# Side-chain swaps in a minibinder against a HAD family hydrolase

The target, a HAD family hydrolase from Burkholderiaceae (possibly one domain of it): MFDMDGTLLLPDRRPVSLLEVAGSQGLVVVGVGRGGERGFQMVHRFHDAGERLAADGIHLAFVYPRESARHVMDPISVASARFRHHPRLLLDVDGCCFAQGVSPRLLRAVYLGDEMKRLAGLDIDVRNAAWDIEFDAFLMACRLAPSY

The starting minibinder, 65 residues long: MSREEEFDELMMEILKEKYREARRRGFSREDIRRKLDSFLRSMGLPPSIRRRLEAIKNRLLRENR

Computed backbone of the complex, before any changes:
Amino acid sequence: MFDMDGTLLLPDRRPVSLLEVAGSQGLVVVGVGRGGERGFQMVHRFHDAGERLAADGIHLAFVYPRESARHVMDPISVASARFRHHPRLLLDVDGCCFAQGVSPRLLRAVYLGDEMKRLAGLDIDVRNAAWDIEFDAFLMACRLAPSY
Amino acid sequence: MSREEEFDELMMEILKEKYREARRRGFSREDIRRKLDSFLRSMGLPPSIRRRLEAIKNRLLRENR
Repeated sequence: MFDMDGTLLLPDRRPVSLLEVAGSQGLVVVGVGRGGERGFQMVHRFHDAGERLAADGIHLAFVYPRESARHVMDPISVASARFRHHPRLLLDVDGCCFAQGVSPRLLRAVYLGDEMKRLAGLDIDVRNAAWDIEFDAFLMACRLAPSY
Repeated sequence: MSREEEFDELMMEILKEKYREARRRGFSREDIRRKLDSFLRSMGLPPSIRRRLEAIKNRLLRENR
């Protein structure tokens, strides 16, 4: 389950909670596994989808597990510096988003509504060549939720 | 164009891309239908939303026999 008051860290180490990053119509939380570059690739690949969600009041956040802290916050990494001010690329230091660790091969996404209630979810094996198309479809489906 | 029509068209385009990719990899139409069914089921969507997505899937499959 998701801890609404749990602490995550922005790339510049400022603490935030899931409630603070959520939009008026909720939050899609995406666990991006231990591969540091996958998180950055997802931020780039799904930027426009995230903006469309934000227009509907749904924020999109990418969450790294605790085990990936060095990948996200490495002060020498060019990628880390580039995303230092990203508002929704988050390190899950307390395990508040994914109580069981995130597999390097598994993309886990959950759409959270009022009071962090799970409205939809998707588990994708990233070895599947079509995983990004499936994730696109999931994000588009989440945009229906404010209408119901 | 209405918001609902825009959503349907965008979702249809996404699912068409998934269909085309699977065809390029040699999957049959029936194999693709099963993969789409499994995909829609896996998202755990509310029934009304799932019914709408299933209708879009069925239109896709009719148009790509």

The site centres on a helical stretch of the target from Ile133 to Ala145, with a strand (Arg118 to Leu122) and loop residues nearby. The binder faces it with three helices and the loop between helices 2 and 3. All structures and outcomes here are computed predictions, not measurements.

Each candidate makes one swap in the baseline, the best design so far, and is compared with it.

## The middle of helix 1

Q: What happens with p.Leu10Lys in the binder's first helix?

A: The candidate underperforms in silico, and the starting design remains the baseline. Leu10 rests against the target's Met140, whereas the lysine version cannot be placed reliably. A likely reason is that a charged side chain makes a poor partner for the greasy methionine.

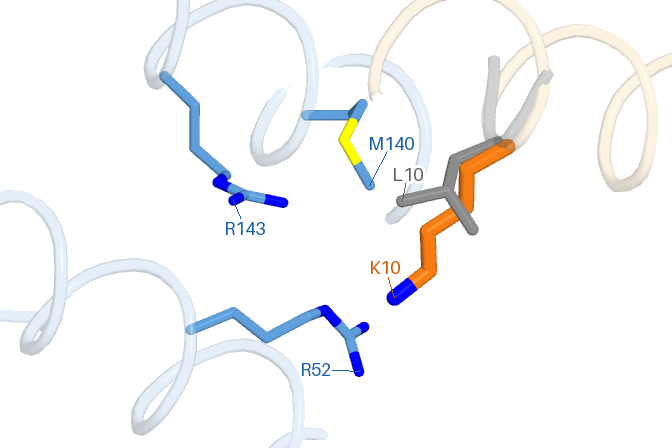
The p.Leu10Lys swap laid onto the earlier pose near the target's Arg52, Met140 and Arg143, with the old side chain gray, the new one orange and target residues blue. These views use one predicted model apiece and draw its polar contacts as dashes; a bond that most other predictions lack is treated as absent in the text.

## Helix 3 and the loop before it

Q: How does p.Ser48Asn fare in helix 3?

A: It underperforms in silico and is dropped. Ser48 only grazes the target's Tyr148, and with asparagine the binder's placement is uncertain. So light a contact does not explain the result.

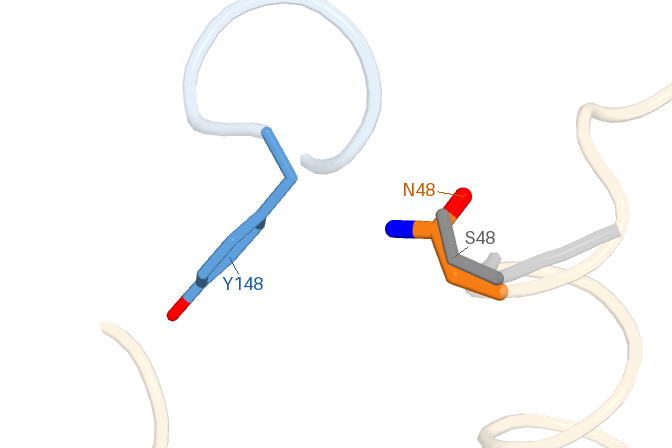
The p.Ser48Asn swap beside the target's Tyr148.

Q: What does p.Leu45Phe do in the loop?

A: This candidate underperforms in silico, leaving the baseline unchanged. Leu45 sits against the target's Ala141, and the phenylalanine version has no dependable pose. A broad, rigid ring may fit poorly in the space that leucine occupies.

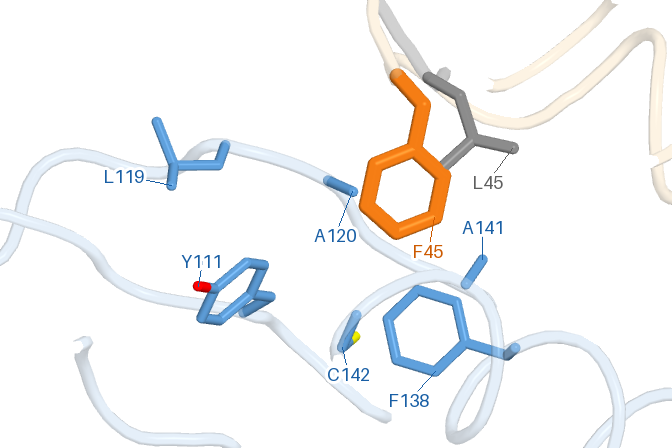
The p.Leu45Phe swap among the target's Tyr111, Leu119, Ala120, Phe138, Ala141 and Cys142.

## Helix 1 along the target's helix

Q: What follows from p.Ile14Val?

A: It outperforms the baseline in silico, and Val14 is carried forward. Ile14 touches the target's Asp136, Ala137 and Met140. Valine, one carbon smaller, keeps Asp136 and Met140 but lets go of Ala137.

Other contacts rearrange. The binder's Lys18 trades its salt bridge with the target's Glu134 for one with Asp132, while coming near the target's like-charged Arg45. The binder's Arg3 gains a hydrogen bond to the backbone of the target's Arg143, and its Met11 and Glu17 lose the target's Ala141 and Ile133, respectively. The smaller side chain may let helix 1 settle more comfortably.

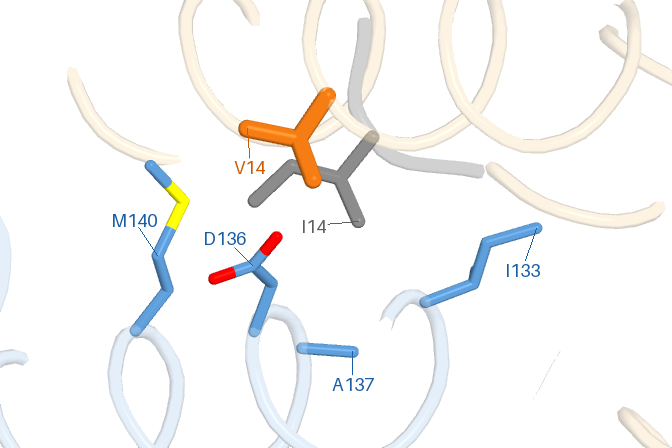
The p.Ile14Val swap with the target's Ile133, Asp136, Ala137 and Met140.

## Around the target's Ala141

Q: How does p.Ile49Val compare in helix 3?

A: The swap underperforms in silico, so Ile49 stays. Isoleucine lies against the target's Leu144, Ala145 and Tyr148, while valine leaves the pose in doubt. The shorter side chain probably fills this hydrophobic patch less well.

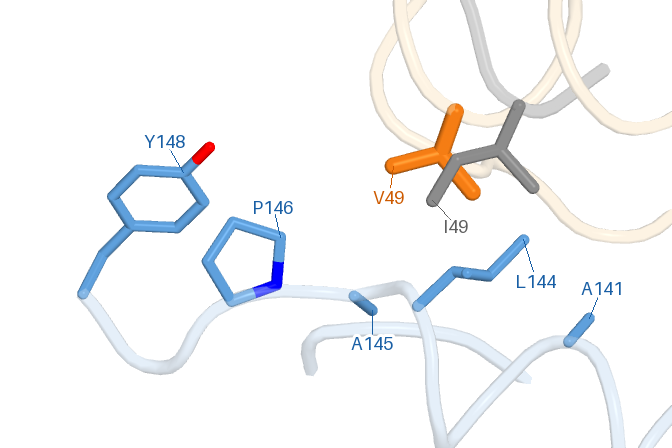
The p.Ile49Val swap near the target's Ala141, Leu144, Ala145, Pro146 and Tyr148.

Q: What is the effect of p.Leu45Lys?

A: It underperforms in silico by a wide margin and is discarded. In this baseline, Leu45 touches the target's Ala120 and Ala141. With lysine, no trustworthy placement emerges. Alanine side chains offer nothing to offset a charge, so burying one here would probably be costly.

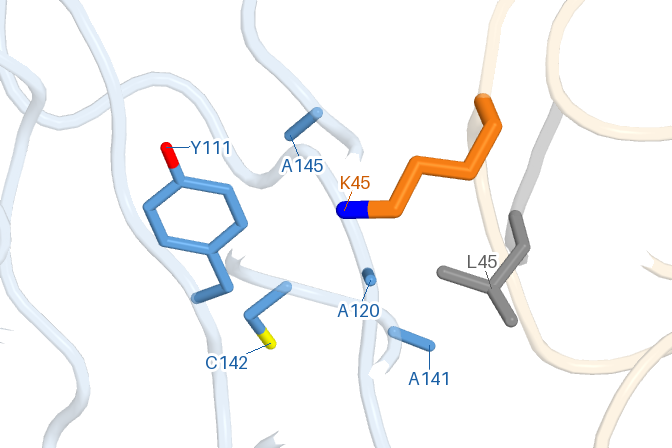
The p.Leu45Lys swap among the target's Tyr111, Ala120, Ala141, Cys142 and Ala145.

## Helix 1 from end to end

Q: What comes of p.Arg3Leu at the start of helix 1?

A: The candidate outperforms the baseline in silico and takes its place. Arg3 forms a salt bridge with the target's Asp56, hydrogen bonds to Ser147 and the Arg143 backbone, and touches Leu144. Leucine gives up the polar links and nestles against the target's Arg143 and Leu144.

The pose shifts too. The binder's Glu4, Glu6 and Leu10 gain contacts with the target's Leu144, Met140 and Asp136, respectively. The binder's Met11 leaves the target's Ala137 and Met140, and its Lys18 moves away from the target's Arg45. Exposed polar links compete with water, so the new hydrophobic fit may be worth more.

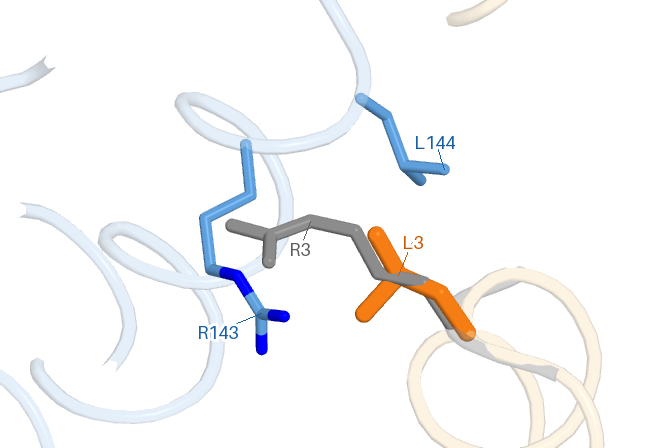
The p.Arg3Leu swap by the target's Arg143 and Leu144, with the old binder laid onto the new pose.

Q: Where does p.Glu17Tyr lead, farther along the helix?

A: It outperforms the baseline in silico, and Tyr17 is kept. Glu17 merely brushes the target's Ala130. Tyrosine lies across the target's Asn128, Ala129 and Ala130, hydrogen bonding to Asn128 and the Ala129 backbone, although the binder's Glu13 loses touch with the target's Ile133. A ring tipped with a hydroxyl plausibly suits a loop offering both small side chains and polar groups.

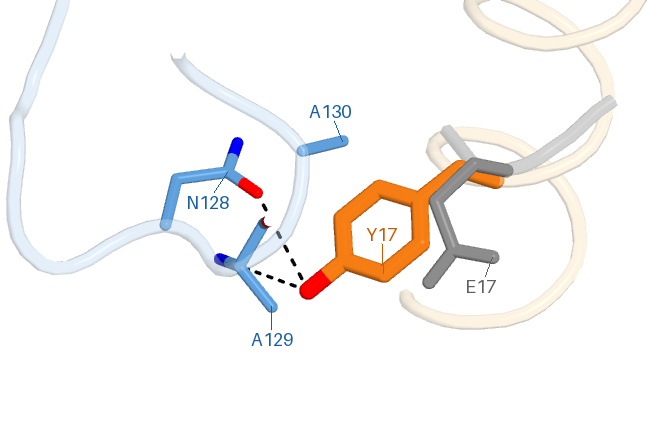
The p.Glu17Tyr swap with the target's Asn128, Ala129 and Ala130.

Q: How does p.Val14Met turn out?

A: It underperforms heavily in silico, and Val14 remains. In the current pose, valine touches the target's Ile133 and Glu134. Methionine keeps both and adds Ala137, which the binder's Met11 also regains. However, the binder's Tyr17 loses its hydrogen bond and packing with the target's Asn128. Valine fares better than both larger residues tried here, suggesting that extra bulk disturbs how the helix sits.

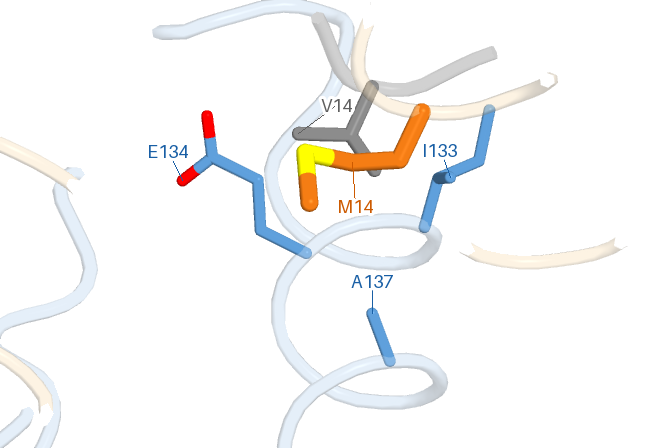
The p.Val14Met swap with the target's Ile133, Glu134 and Ala137.

## From helix 3 back to helix 2

Q: What does p.Ser48Glu bring?

A: This swap outperforms the baseline in silico, so Glu48 is carried forward. Serine by now rests against the target's Tyr148, and glutamate does the same, so the contacts do not explain the gain. Glutamate favors helices more than serine or asparagine does, which could account for both results at this position.

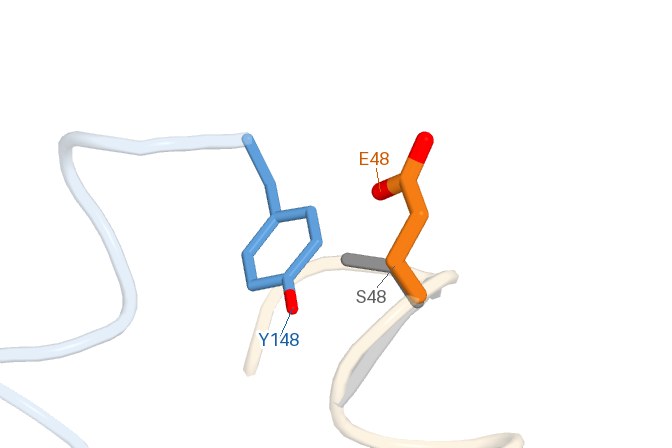
The p.Ser48Glu swap beside the target's Tyr148.

Q: What about p.Leu45Val in the loop?

A: The candidate underperforms in silico and is set aside. Leucine presses against the target's Ala141, whereas valine only skims Leu119, Ala120 and Ala141. The backbone hydrogen bond with the target's Gly121 passes from the binder's Met43 to its Gly44, and Met43 gains contact with the target's Phe138. Taken with phenylalanine and lysine, this suggests that the spot needs leucine's reach and shape as well as its hydrophobicity.

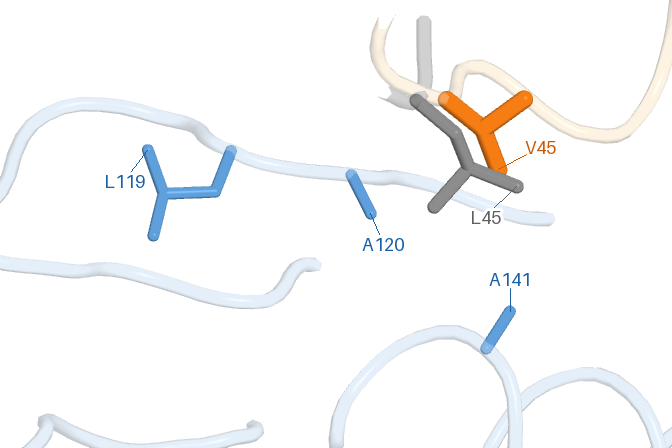
The p.Leu45Val swap near the target's Leu119, Ala120 and Ala141.

Q: How does p.Ser42Asn do in helix 2?

A: It underperforms in silico, and the baseline keeps Ser42. Both residues make only glancing contact with the target's Arg118 and Gly121, which leaves the difference unexplained.

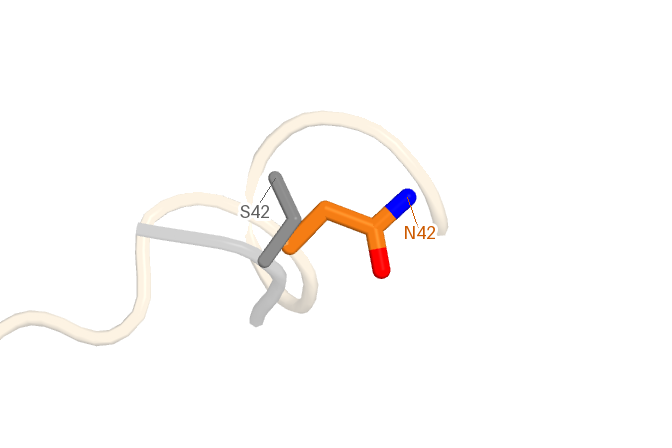
The p.Ser42Asn swap, with no target residue close enough to be drawn.

## The target's helix and neighboring strand

Q: What results from p.Phe7Tyr in helix 1?

A: The swap underperforms sharply in silico and is not kept. Phe7 covers the target's Met140, Ala141 and Leu144, but the tyrosine version cannot be positioned with confidence. The added hydroxyl may crowd this nonpolar patch or be buried without a hydrogen-bond partner.

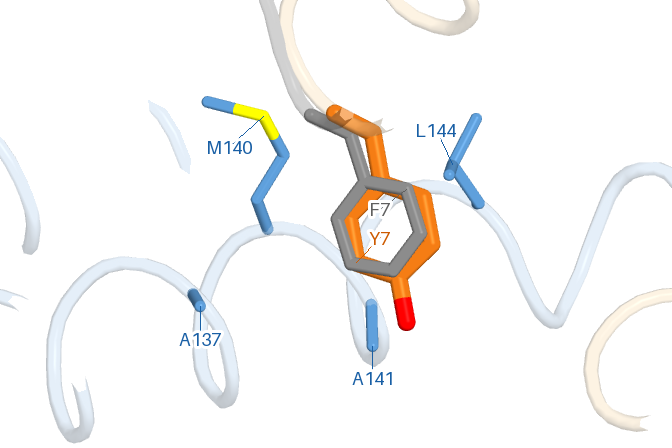
The p.Phe7Tyr swap near the target's Ala137, Met140, Ala141 and Leu144.

Q: What happens with p.Met43Phe in helix 2?

A: In silico it underperforms the baseline by a large margin, so Met43 stays. Methionine touches the target's Leu122 and makes a backbone-to-backbone hydrogen bond with Gly121. Phenylalanine retains both and also reaches the target's Phe138 and Ala141. These added contacts do not explain the drop, though a stiff ring may strain a space to which methionine can adapt.

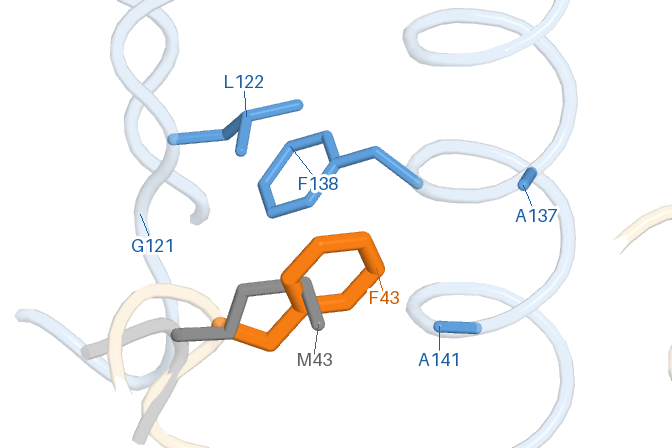
The p.Met43Phe swap among the target's Gly121, Leu122, Ala137, Phe138 and Ala141.

Q: How does p.Lys18Ser fare in helix 1?

A: This candidate underperforms markedly in silico, and Lys18 is retained. In this baseline, lysine again forms a salt bridge with the target's Glu134. Serine is short and uncharged, and the pose becomes unreliable with it. The charge pair probably helps anchor this end of the helix.

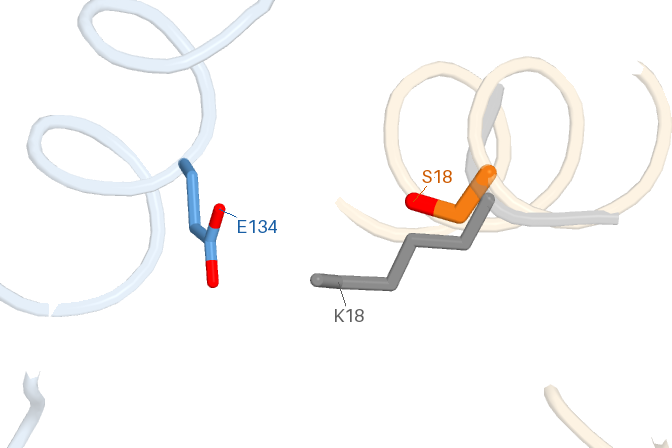
The p.Lys18Ser swap laid onto the earlier pose, beside the target's Glu134.

Q: What does p.Phe7Leu do in the same helix?

A: It outperforms the baseline in silico, and Leu7 is adopted. Phenylalanine touches the target's Met140, Ala141 and Leu144. Leucine keeps the first two and exchanges Leu144 for Ala137. Alongside the tyrosine result, this suggests that a compact nonpolar side chain fits over these alanines better than a ring.

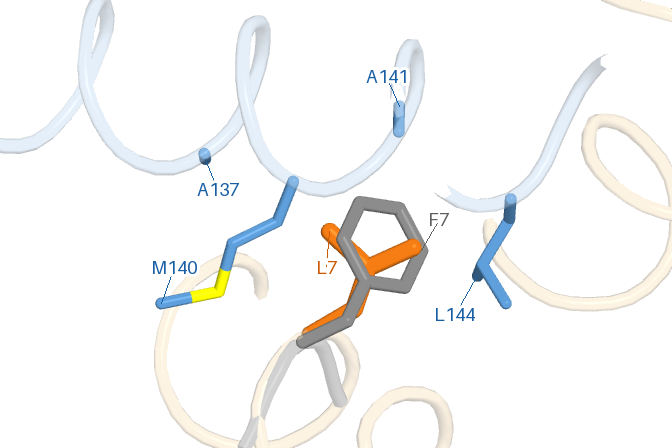
The p.Phe7Leu swap with the target's Ala137, Met140, Ala141 and Leu144.

## The interface as a whole

The best design carries p.Arg3Leu, p.Phe7Leu, p.Ile14Val, p.Glu17Tyr and p.Ser48Glu. It far outperforms the starting design in silico, and its interface is predicted with confidence.

Its sequence: MSLEEELDELMMEVLKYKYREARRRGFSREDIRRKLDSFLRSMGLPPEIRRRLEAIKNRLLRENR

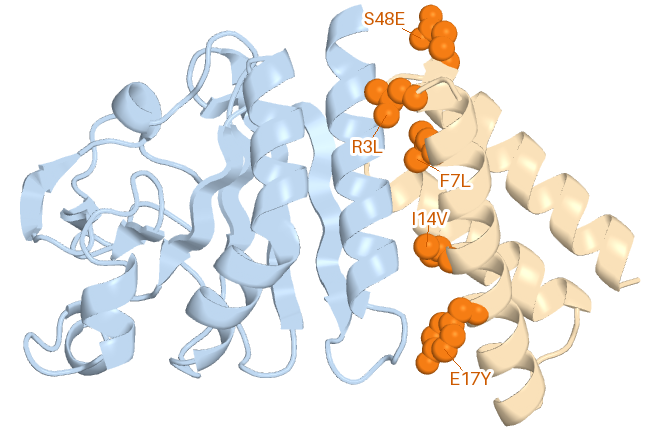
The whole final complex, with the target pale blue, the binder pale orange and the side chains that differ from the start as orange spheres.

Along the target's helix from Ile133 to Leu144, the predictions favor compact hydrophobic side chains on the binder: leucine at positions 3, 7 and 10, and valine at 14. Beyond this row, they favor the binder's Tyr17 against the target's Asn128 to Ala130 loop, and its Lys18 as a charge partner for the target's Glu134.

On the other side of the interface, they favor the binder's flexible Met43 by the target's Gly121 and Leu122, its Leu45 against Ala141, and its Ile49 over Leu144, Ala145 and Tyr148. At the binder's edge, glutamate is preferred at 48 and serine at 42, for reasons the contacts leave open.

The predictions disfavor lysine at binder positions 10 and 45, aromatic rings at 7, 43 and 45, extra bulk at 14, shortening at 45 or 49, asparagine at 42 or 48, and loss of the charge at 18. On this target, they appear to reward a side chain that fits its space more than one that simply touches more residues.